The target is a PH (Pleckstrin Homology) domain-containing protein from the Terrabacteria group.

Target sequence: MAKYEKRLKGNFDELLNWLHRDITEGSLSASYEDGSSITMGNARMAVRVYERYSMTGKNRVSMNITLLEVEDDLFITAITSGGSQAVFFKINTLGEEAFLEEFINSLNRYINHRQG

Starting minibinder: SAEEVIKKWTAILSSDPEAYGAQLDFLQRLYNENTSEENKKVIELMAEIQTEIFIRQFKKKVKEFLKELEEALS

Co-folded model of the target and the binder:
């Protein structure tokens, strides 16, 4: 399991669509498996689950992304799981860490694009 | 082989509950830091959504495991 959390400024729909496109059609090459979204008062929230196969870890890796908007603040989490089952143990988390690092890179590209 | 299928799916099905627990721990921290009752209700709703998604995904993966195991035994 690997996890990332960040508070940022941005547009909820723009960021969600950016990540969805990049994850499913772009550099991360993962499938959209499940999700939900809700608006309640001043808050919006979405959960999206993505999966891909990791050739390095020889395993399926899941990523749960949560995006919460309250007023102008966005809070995003990403957590990867899949139980990298390389019986040699310490290599087991490589798929999870790689998927998460690619997510972080995608998020940073959004942040940079929005500022520039 | 059936043994390989069992090892693969044991890892997946034990890892997903840990990730789910980490999401709930995060939401608990947000809940504890908030003084607004409206925000607390939103956080509780998000936890319910995470639980529903976890249950759906876990059931789907159990079905996939059993299908792969059946194929490996045939």
């Amino acid at each position: 399991m690997a996890k990332y959390e960040k508070r940022l400024k941005g547009n909820f729909d723009e960021l969600l669509n950016w990540l969805h496109r990049d994850i499913t059609e772009g550099s991360l090459s993962a499938s959209y498996e499940d999700g939900s979204s809700i608006t309640m008062g001043n808050a919006r929230m979405a959960v999206r689950v993505y999966e891909r196969y990791s050739m390095t870890g020889k395993n399926r890796v899941s990523m749960n992304i949560t995006l919460l908007e309250v007023e102008d603040d966005l809070f995003i989490t990403a957590i990867t799981s899949g139980g990298s089952q390389a019986v040699f143990f310490k290599i087991n988390t490589l798929g999870e860490e790689a998927f998460l690092e690619e997510f972080i890179n995608s998020l940073n590209r959004y942040i940079n694009h929005r500022q520039g | 082989s059936a043994e390989e299928v069992i090892k693969k799916w044991t890892a997946i099905l034990s890892s997903d509950p840990e990730a789910y627990g980490a999401q709930l721990d995060f939401l608990q921290r947000l809940y504890n830091e908030n003084t607004s009752e409206e925000n607390k209700k939103v956080i509780e709703l998000m936890a319910e959504i995470q639980t529903e998604i976890f249950i759906r995904q876990f059931k789907k993966k159990v079905k996939e495991f059993l299908k792969e195991l059946e194929e490996a035994l045939s």

All structures and effects on binding described here are computed predictions, not measurements.

The first trial is L30H, in the binder's first helix, where Leu30 rests against the target's Phe75. The binder bearing L30H is predicted to engage the target far less tightly than the starting design does, and the replacement is dropped. No reliable bound structure emerges, but a plausible reason is that polar histidine makes a poor partner for a hydrophobic ring.

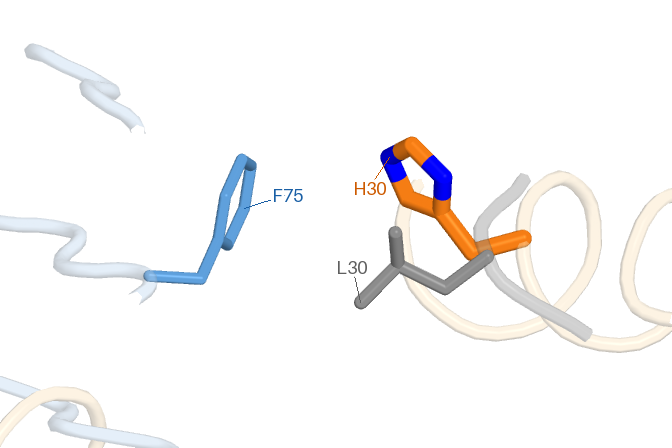
L30H laid onto the earlier design's pose, with the old side chain in gray, the new one in orange and the target's Phe75 in blue. Dashes in these pictures mark polar contacts in a single prediction; the discussion ignores those that don't recur across predictions.

L30W gives the same leucine, beside target Phe75, a large aromatic substitute. Under this replacement, predicted affinity goes down sharply, so Leu30 stays. The binder again cannot be placed with confidence. Since tryptophan is largely hydrophobic, polarity alone is unlikely to explain both results; the site seems to prefer leucine's size and branched shape to a rigid ring.

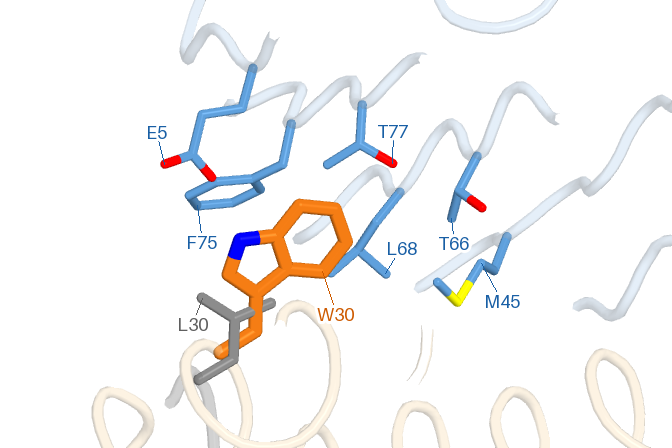
L30W among target residues including Met45, Leu68 and Phe75.

Earlier in the first helix, I12L replaces an isoleucine that lies against target Gly82. The computed call is much weaker binding than for the starting design, and Ile12 is retained. The new contacts are uncertain. Glycine has no side chain, so this contact is with the target's loop backbone, and moving a branch by one carbon may be enough to spoil a close fit.

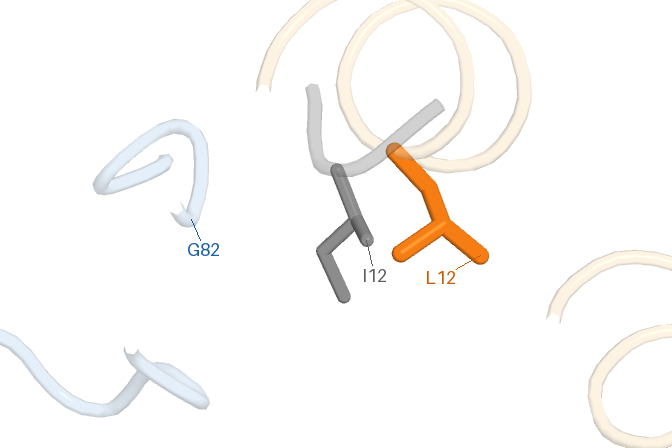
I12L laid onto the earlier design's pose, beside target Gly82.

I53V shortens a residue of the second helix that touches target Gly35 and Val47. When introduced into this binder, it is predicted to impair binding, and it is set aside. There is no dependable pose to inspect. Valine keeps isoleucine's branching but has one carbon fewer, so it probably reaches the target surface less well.

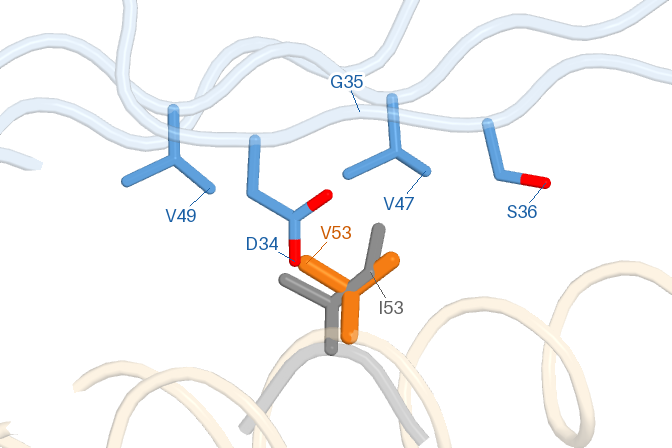
I53V with target Asp34, Gly35, Ser36, Val47 and Val49.

Q50H alters another residue of the second helix, a glutamine that contacts target Val47 and hydrogen-bonds to target Asn64. In comparison to the starting design, the binder carrying Q50H shows a large loss of predicted affinity, so Gln50 stays. Its bound arrangement is unresolved. A stiff imidazole ring may simply not fit a space that accommodates a slimmer amide.

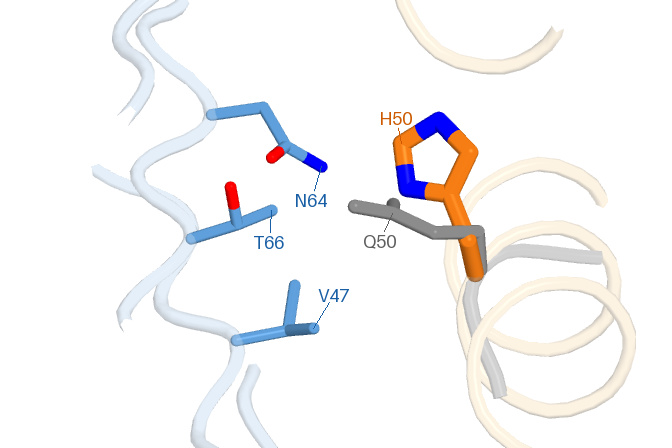
Q50H laid onto the earlier design's pose, near target Val47, Asn64 and Thr66.

In S15Q, the outgoing serine of the first helix sits against target Gly82 and hydrogen-bonds to the backbone of Gly82 and Gly83. Modelled binding deteriorates, and the starting design remains the best design so far. The variant yields no trustworthy complex. Serine holds its hydroxyl close to the helix, and glutamine, though also able to hydrogen-bond, is probably too long for so near an approach to the loop.

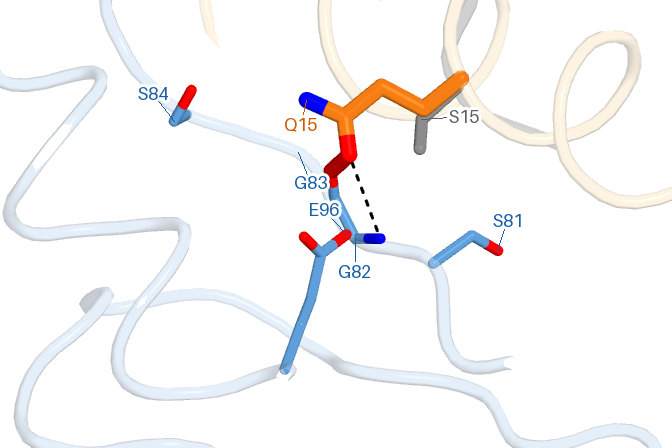
S15Q beside target Ser81 through Ser84 and Glu96.

T35F falls in the loop between the binder's helices, where Thr35 has no consistent contact with the target. The binder bearing T35F is predicted to engage the target far more tightly, and it becomes the best design so far. Phe35 lies against target Val70 and Phe75, while binder Gln23 gains packing against target Asn64. The ring likely covers a hydrophobic patch that the small, polar threonine leaves exposed.

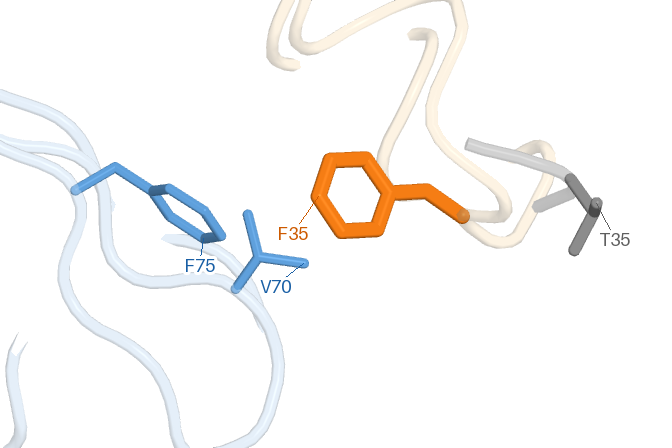
T35F with target Val70 and Phe75, the old binder laid onto the new pose.

With Phe35 carried forward, R29L replaces an arginine of the first helix that forms a salt bridge with target Glu5 but also sits near the positive charge of target Lys3. Under R29L, expected affinity falls steeply, and Arg29 is kept. No confident placement shows what the leucine does. Losing the salt bridge presumably costs more than relieving the repulsion returns.

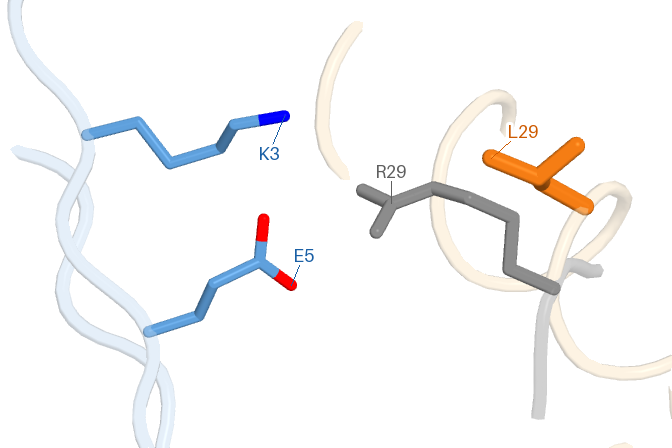
R29L with target Lys3 and Glu5.

Q50N shortens binder Gln50, which in the best design so far touches target Val47 and hydrogen-bonds to target Asn64 and Thr66. The computed call is essentially unchanged binding, and the replacement is not adopted. Asn50 keeps the Val47 contact without the hydrogen bonds. They therefore seem dispensable, which supports ring shape or bulk as the trouble with histidine here.

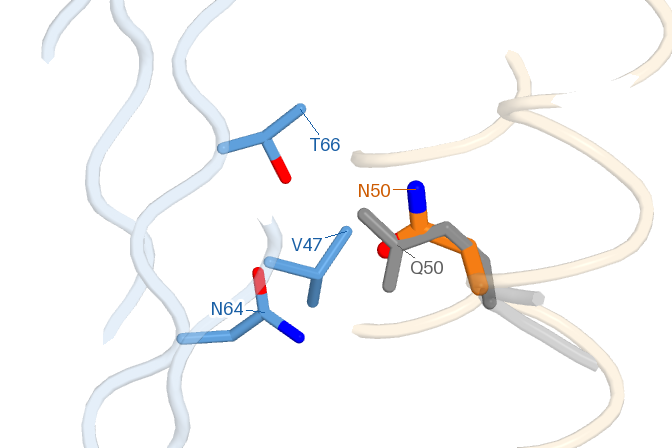
Q50N with target Val47, Asn64 and Thr66.

K8A trims a lysine of the first helix that has no persistent partner on the target. Introduced into this binder, it is predicted to impair binding, so Lys8 stays. Ala8 has no such partner either, and the contacts do not explain the loss. A longer-range effect of removing the charge is one possibility.

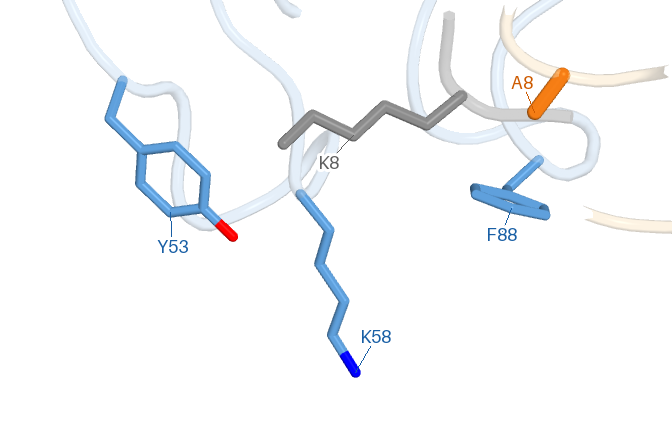
K8A with target Tyr53, Lys58 and Phe88.

I43H changes an isoleucine of the second helix that likewise makes no regular contact with the target. Compared with the best design so far, this variant shows a large loss of predicted affinity and is discarded. Its position on the target is uncertain, so contacts offer no explanation. Ile43 may help hold the binder's own helices together, a role that a polar ring would fill poorly.

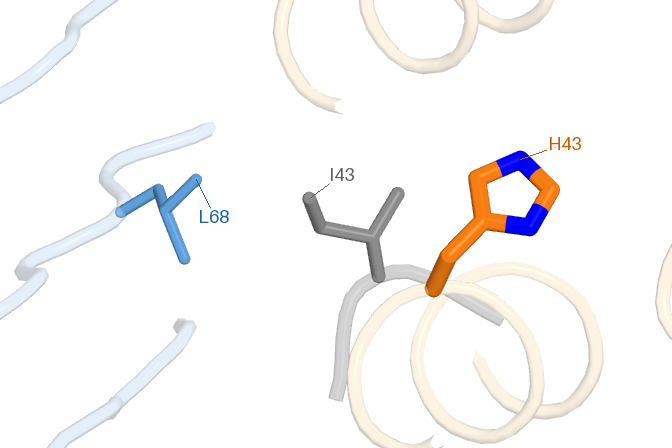
I43H with target Leu68.

L45F enlarges a leucine of the second helix that leans on target Ile38 and Met40. Modelled binding holds about steady, and Leu45 is retained. Phe45 meets the same target residues, suggesting that this spot has room for a ring but gains little from the extra hydrophobic surface.

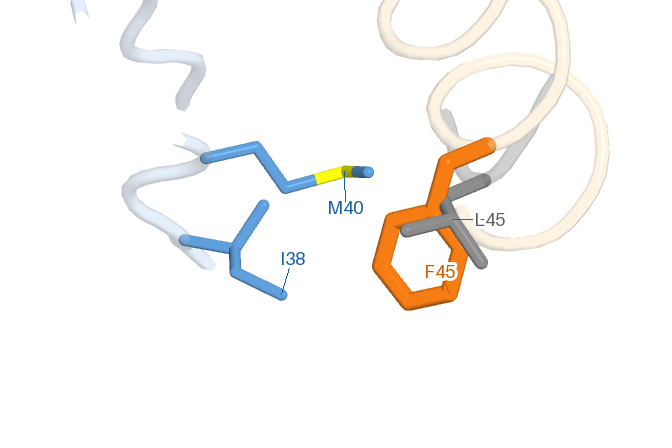
L45F with target Ile38 and Met40.

Near the start of the second helix, N39T replaces an asparagine that touches target Val70. The binder bearing N39T is predicted to engage the target more tightly, making T35F/N39T the best design so far. Thr39 contacts target Ala43 and Leu68 instead. Binder Leu30 and Phe35 also reach Leu68, and binder Phe26 reaches target Thr66. In exchange, binder Trp9 leaves target Arg60, binder Ile53 leaves target Gly35, and binder Gln23 loses its hydrogen bond to target Thr77. Threonine's methyl group probably suits this nonpolar patch better than an amide, though the wider shift in packing may contribute.

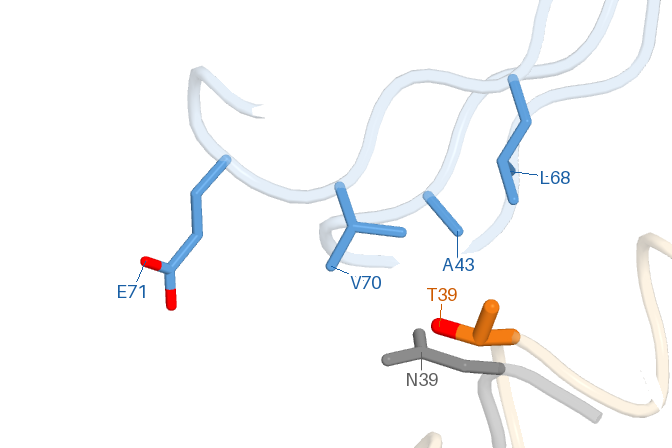
N39T with target Ala43, Leu68, Val70 and Glu71.

E48K reverses the charge of a glutamate in the second helix that has no lasting target contact. Under E48K, predicted affinity stays about level, and the replacement is not carried forward. Lys48 does not engage the target either, so the sign of this charge appears to matter little.

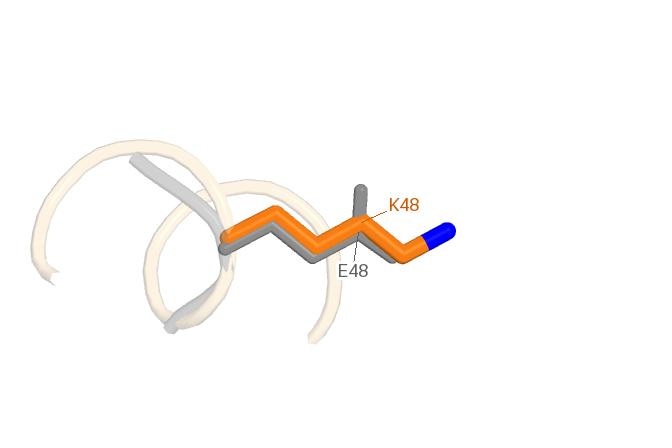
E48K, with no target residue close enough to be drawn.

P17I replaces a proline in the first helix, also without a stable contact on the target. The computed call is improved binding, and T35F/N39T/P17I becomes the best design so far. Ile17 makes no steady contact itself, but its neighbors gain hydrogen bonds: binder Ser15 to target Ser84 and the backbone of target Met1, and binder Asp16 to the backbone of target Gly82. Meanwhile, binder Gln23 and Gln57 lose their hydrogen bonds to target Asn64 and Asp34, respectively, and binder Thr39 parts from target Leu68. Proline constrains the backbone and lacks an amide hydrogen, so removing it may let this stretch settle better against the target's loop.

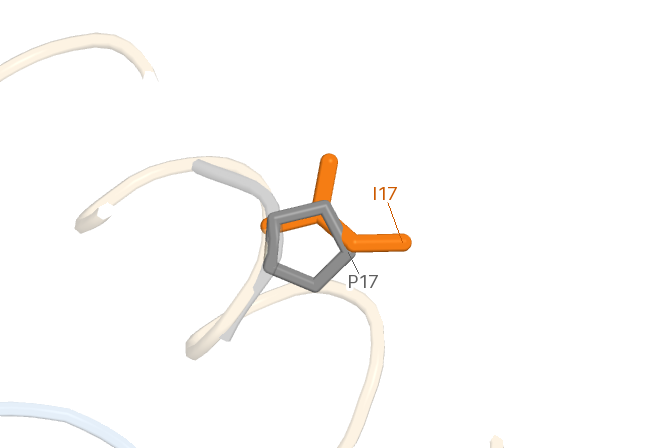
P17I, with no target residue near enough to appear.

F26W enlarges a ring in the first helix that lies across target Glu5, Thr66, Phe75, Ile76 and Thr77. In this binder, it has no appreciable effect on predicted binding, so Phe26 stays. Trp26 keeps those partners and adds target Met45. Binder Thr39 and Met46 pick up target Leu68 and Thr66, respectively, while binder Glu38 loses target Met40. Phenylalanine apparently already supplies most of the useful packing here.

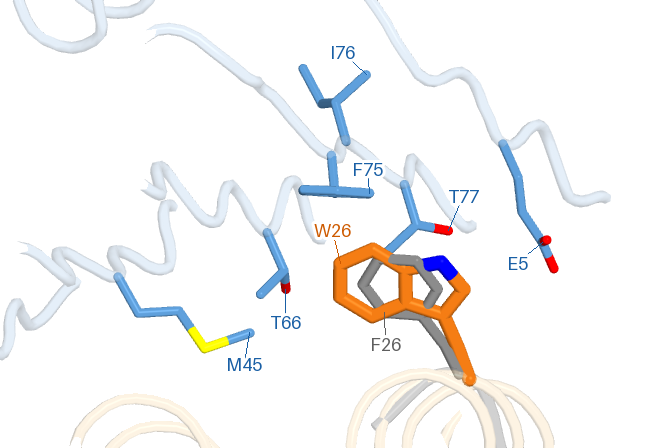
F26W with target Glu5, Met45, Thr66, Phe75, Ile76 and Thr77.

L45V shrinks binder Leu45, which now touches target Ile38. In comparison to the best design so far, the variant shows little change in expected affinity, and leucine is kept. Val45 still reaches Ile38. Together with L45F, this points to a position that tolerates hydrophobic side chains of quite different sizes.

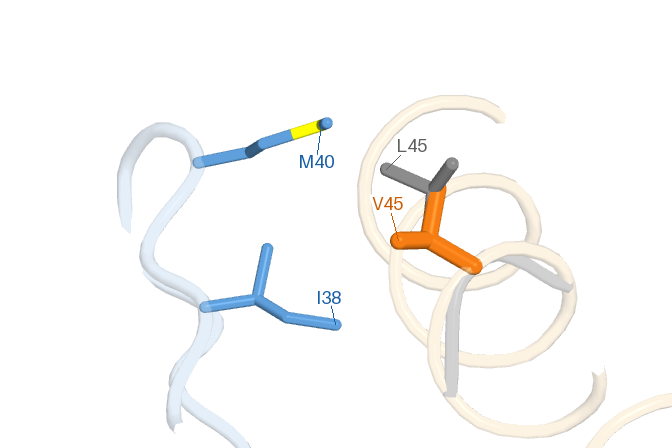
L45V with target Ile38 and Met40.

V42H replaces a valine of the second helix that sits among target Ile38, Met40, Ala43 and Met45. Modelled binding deteriorates greatly, and Val42 stays. His42 keeps Met40 and Ala43 but loses Ile38 and Met45. The effects spread: binder Ala11 and Phe26 lose target Gln85 and Thr66, respectively, and binder Ser15 loses its hydrogen bond to target Met1. Binder Gln23, Thr39 and Met46 gain contacts with target Thr77, Val70 and Thr66, in that order. The larger, polar ring probably cannot nestle into this hydrophobic cluster and shifts the binder.

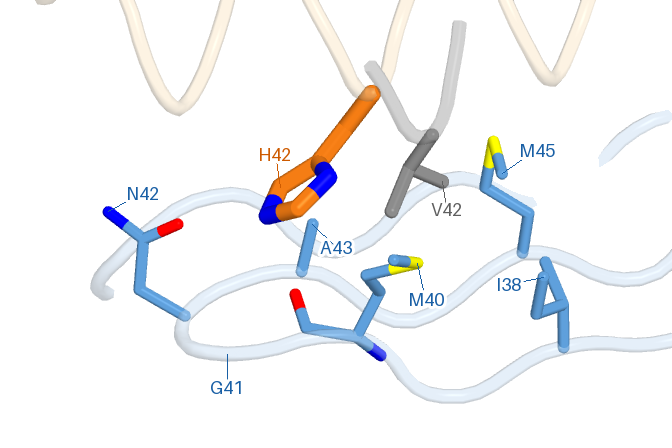
V42H among target residues including Ile38, Met40, Ala43 and Met45.

The best design overall carries T35F/N39T/P17I and is predicted to bind far better than the starting design.

Final sequence: SAEEVIKKWTAILSSDIEAYGAQLDFLQRLYNENFSEETKKVIELMAEIQTEIFIRQFKKKVKEFLKELEEALS

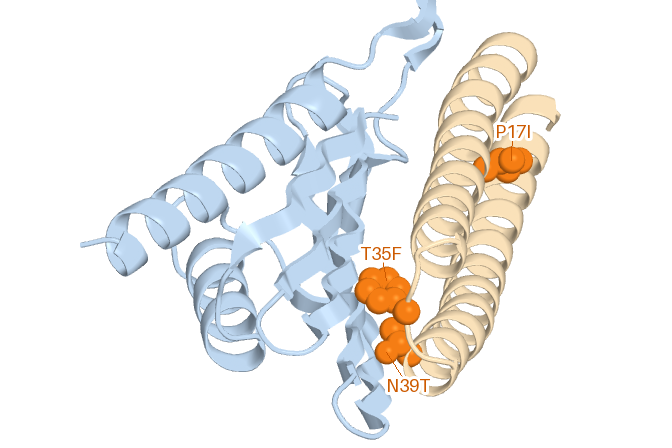
The whole final complex, with the target in pale blue, the binder in pale orange and the side chains changed by T35F/N39T/P17I as orange spheres.

The predictions favor a binder that covers the hydrophobic face of the target's strands with side chains of well-matched shape. Around target Ala43, Leu68, Val70 and Phe75, that means phenylalanine at binder position 35, leucine at 30 and a compact threonine at 39. A small hydrophobic valine at binder position 42 suits the cluster around target Met40 and Met45, and isoleucine at 53 is preferred to valine against target Val47. Other binder positions are more forgiving: 26 accepts phenylalanine or tryptophan, 45 accepts valine, leucine or phenylalanine, and 50 accepts either amide side chain.

At the target's loop around Gly82, the favored binder has isoleucine at 12, a short hydrogen-bonding serine at 15, and isoleucine rather than proline nearby at 17. It also keeps Arg29 opposite target Glu5, along with Lys8 and Ile43, which seem to matter without steadily touching the target. For predicted affinity, the things to avoid are histidine at binder positions 30, 42, 43 and 50, tryptophan at 30, and leucine in place of Arg29, as well as the seemingly mild replacements I12L, S15Q and I53V.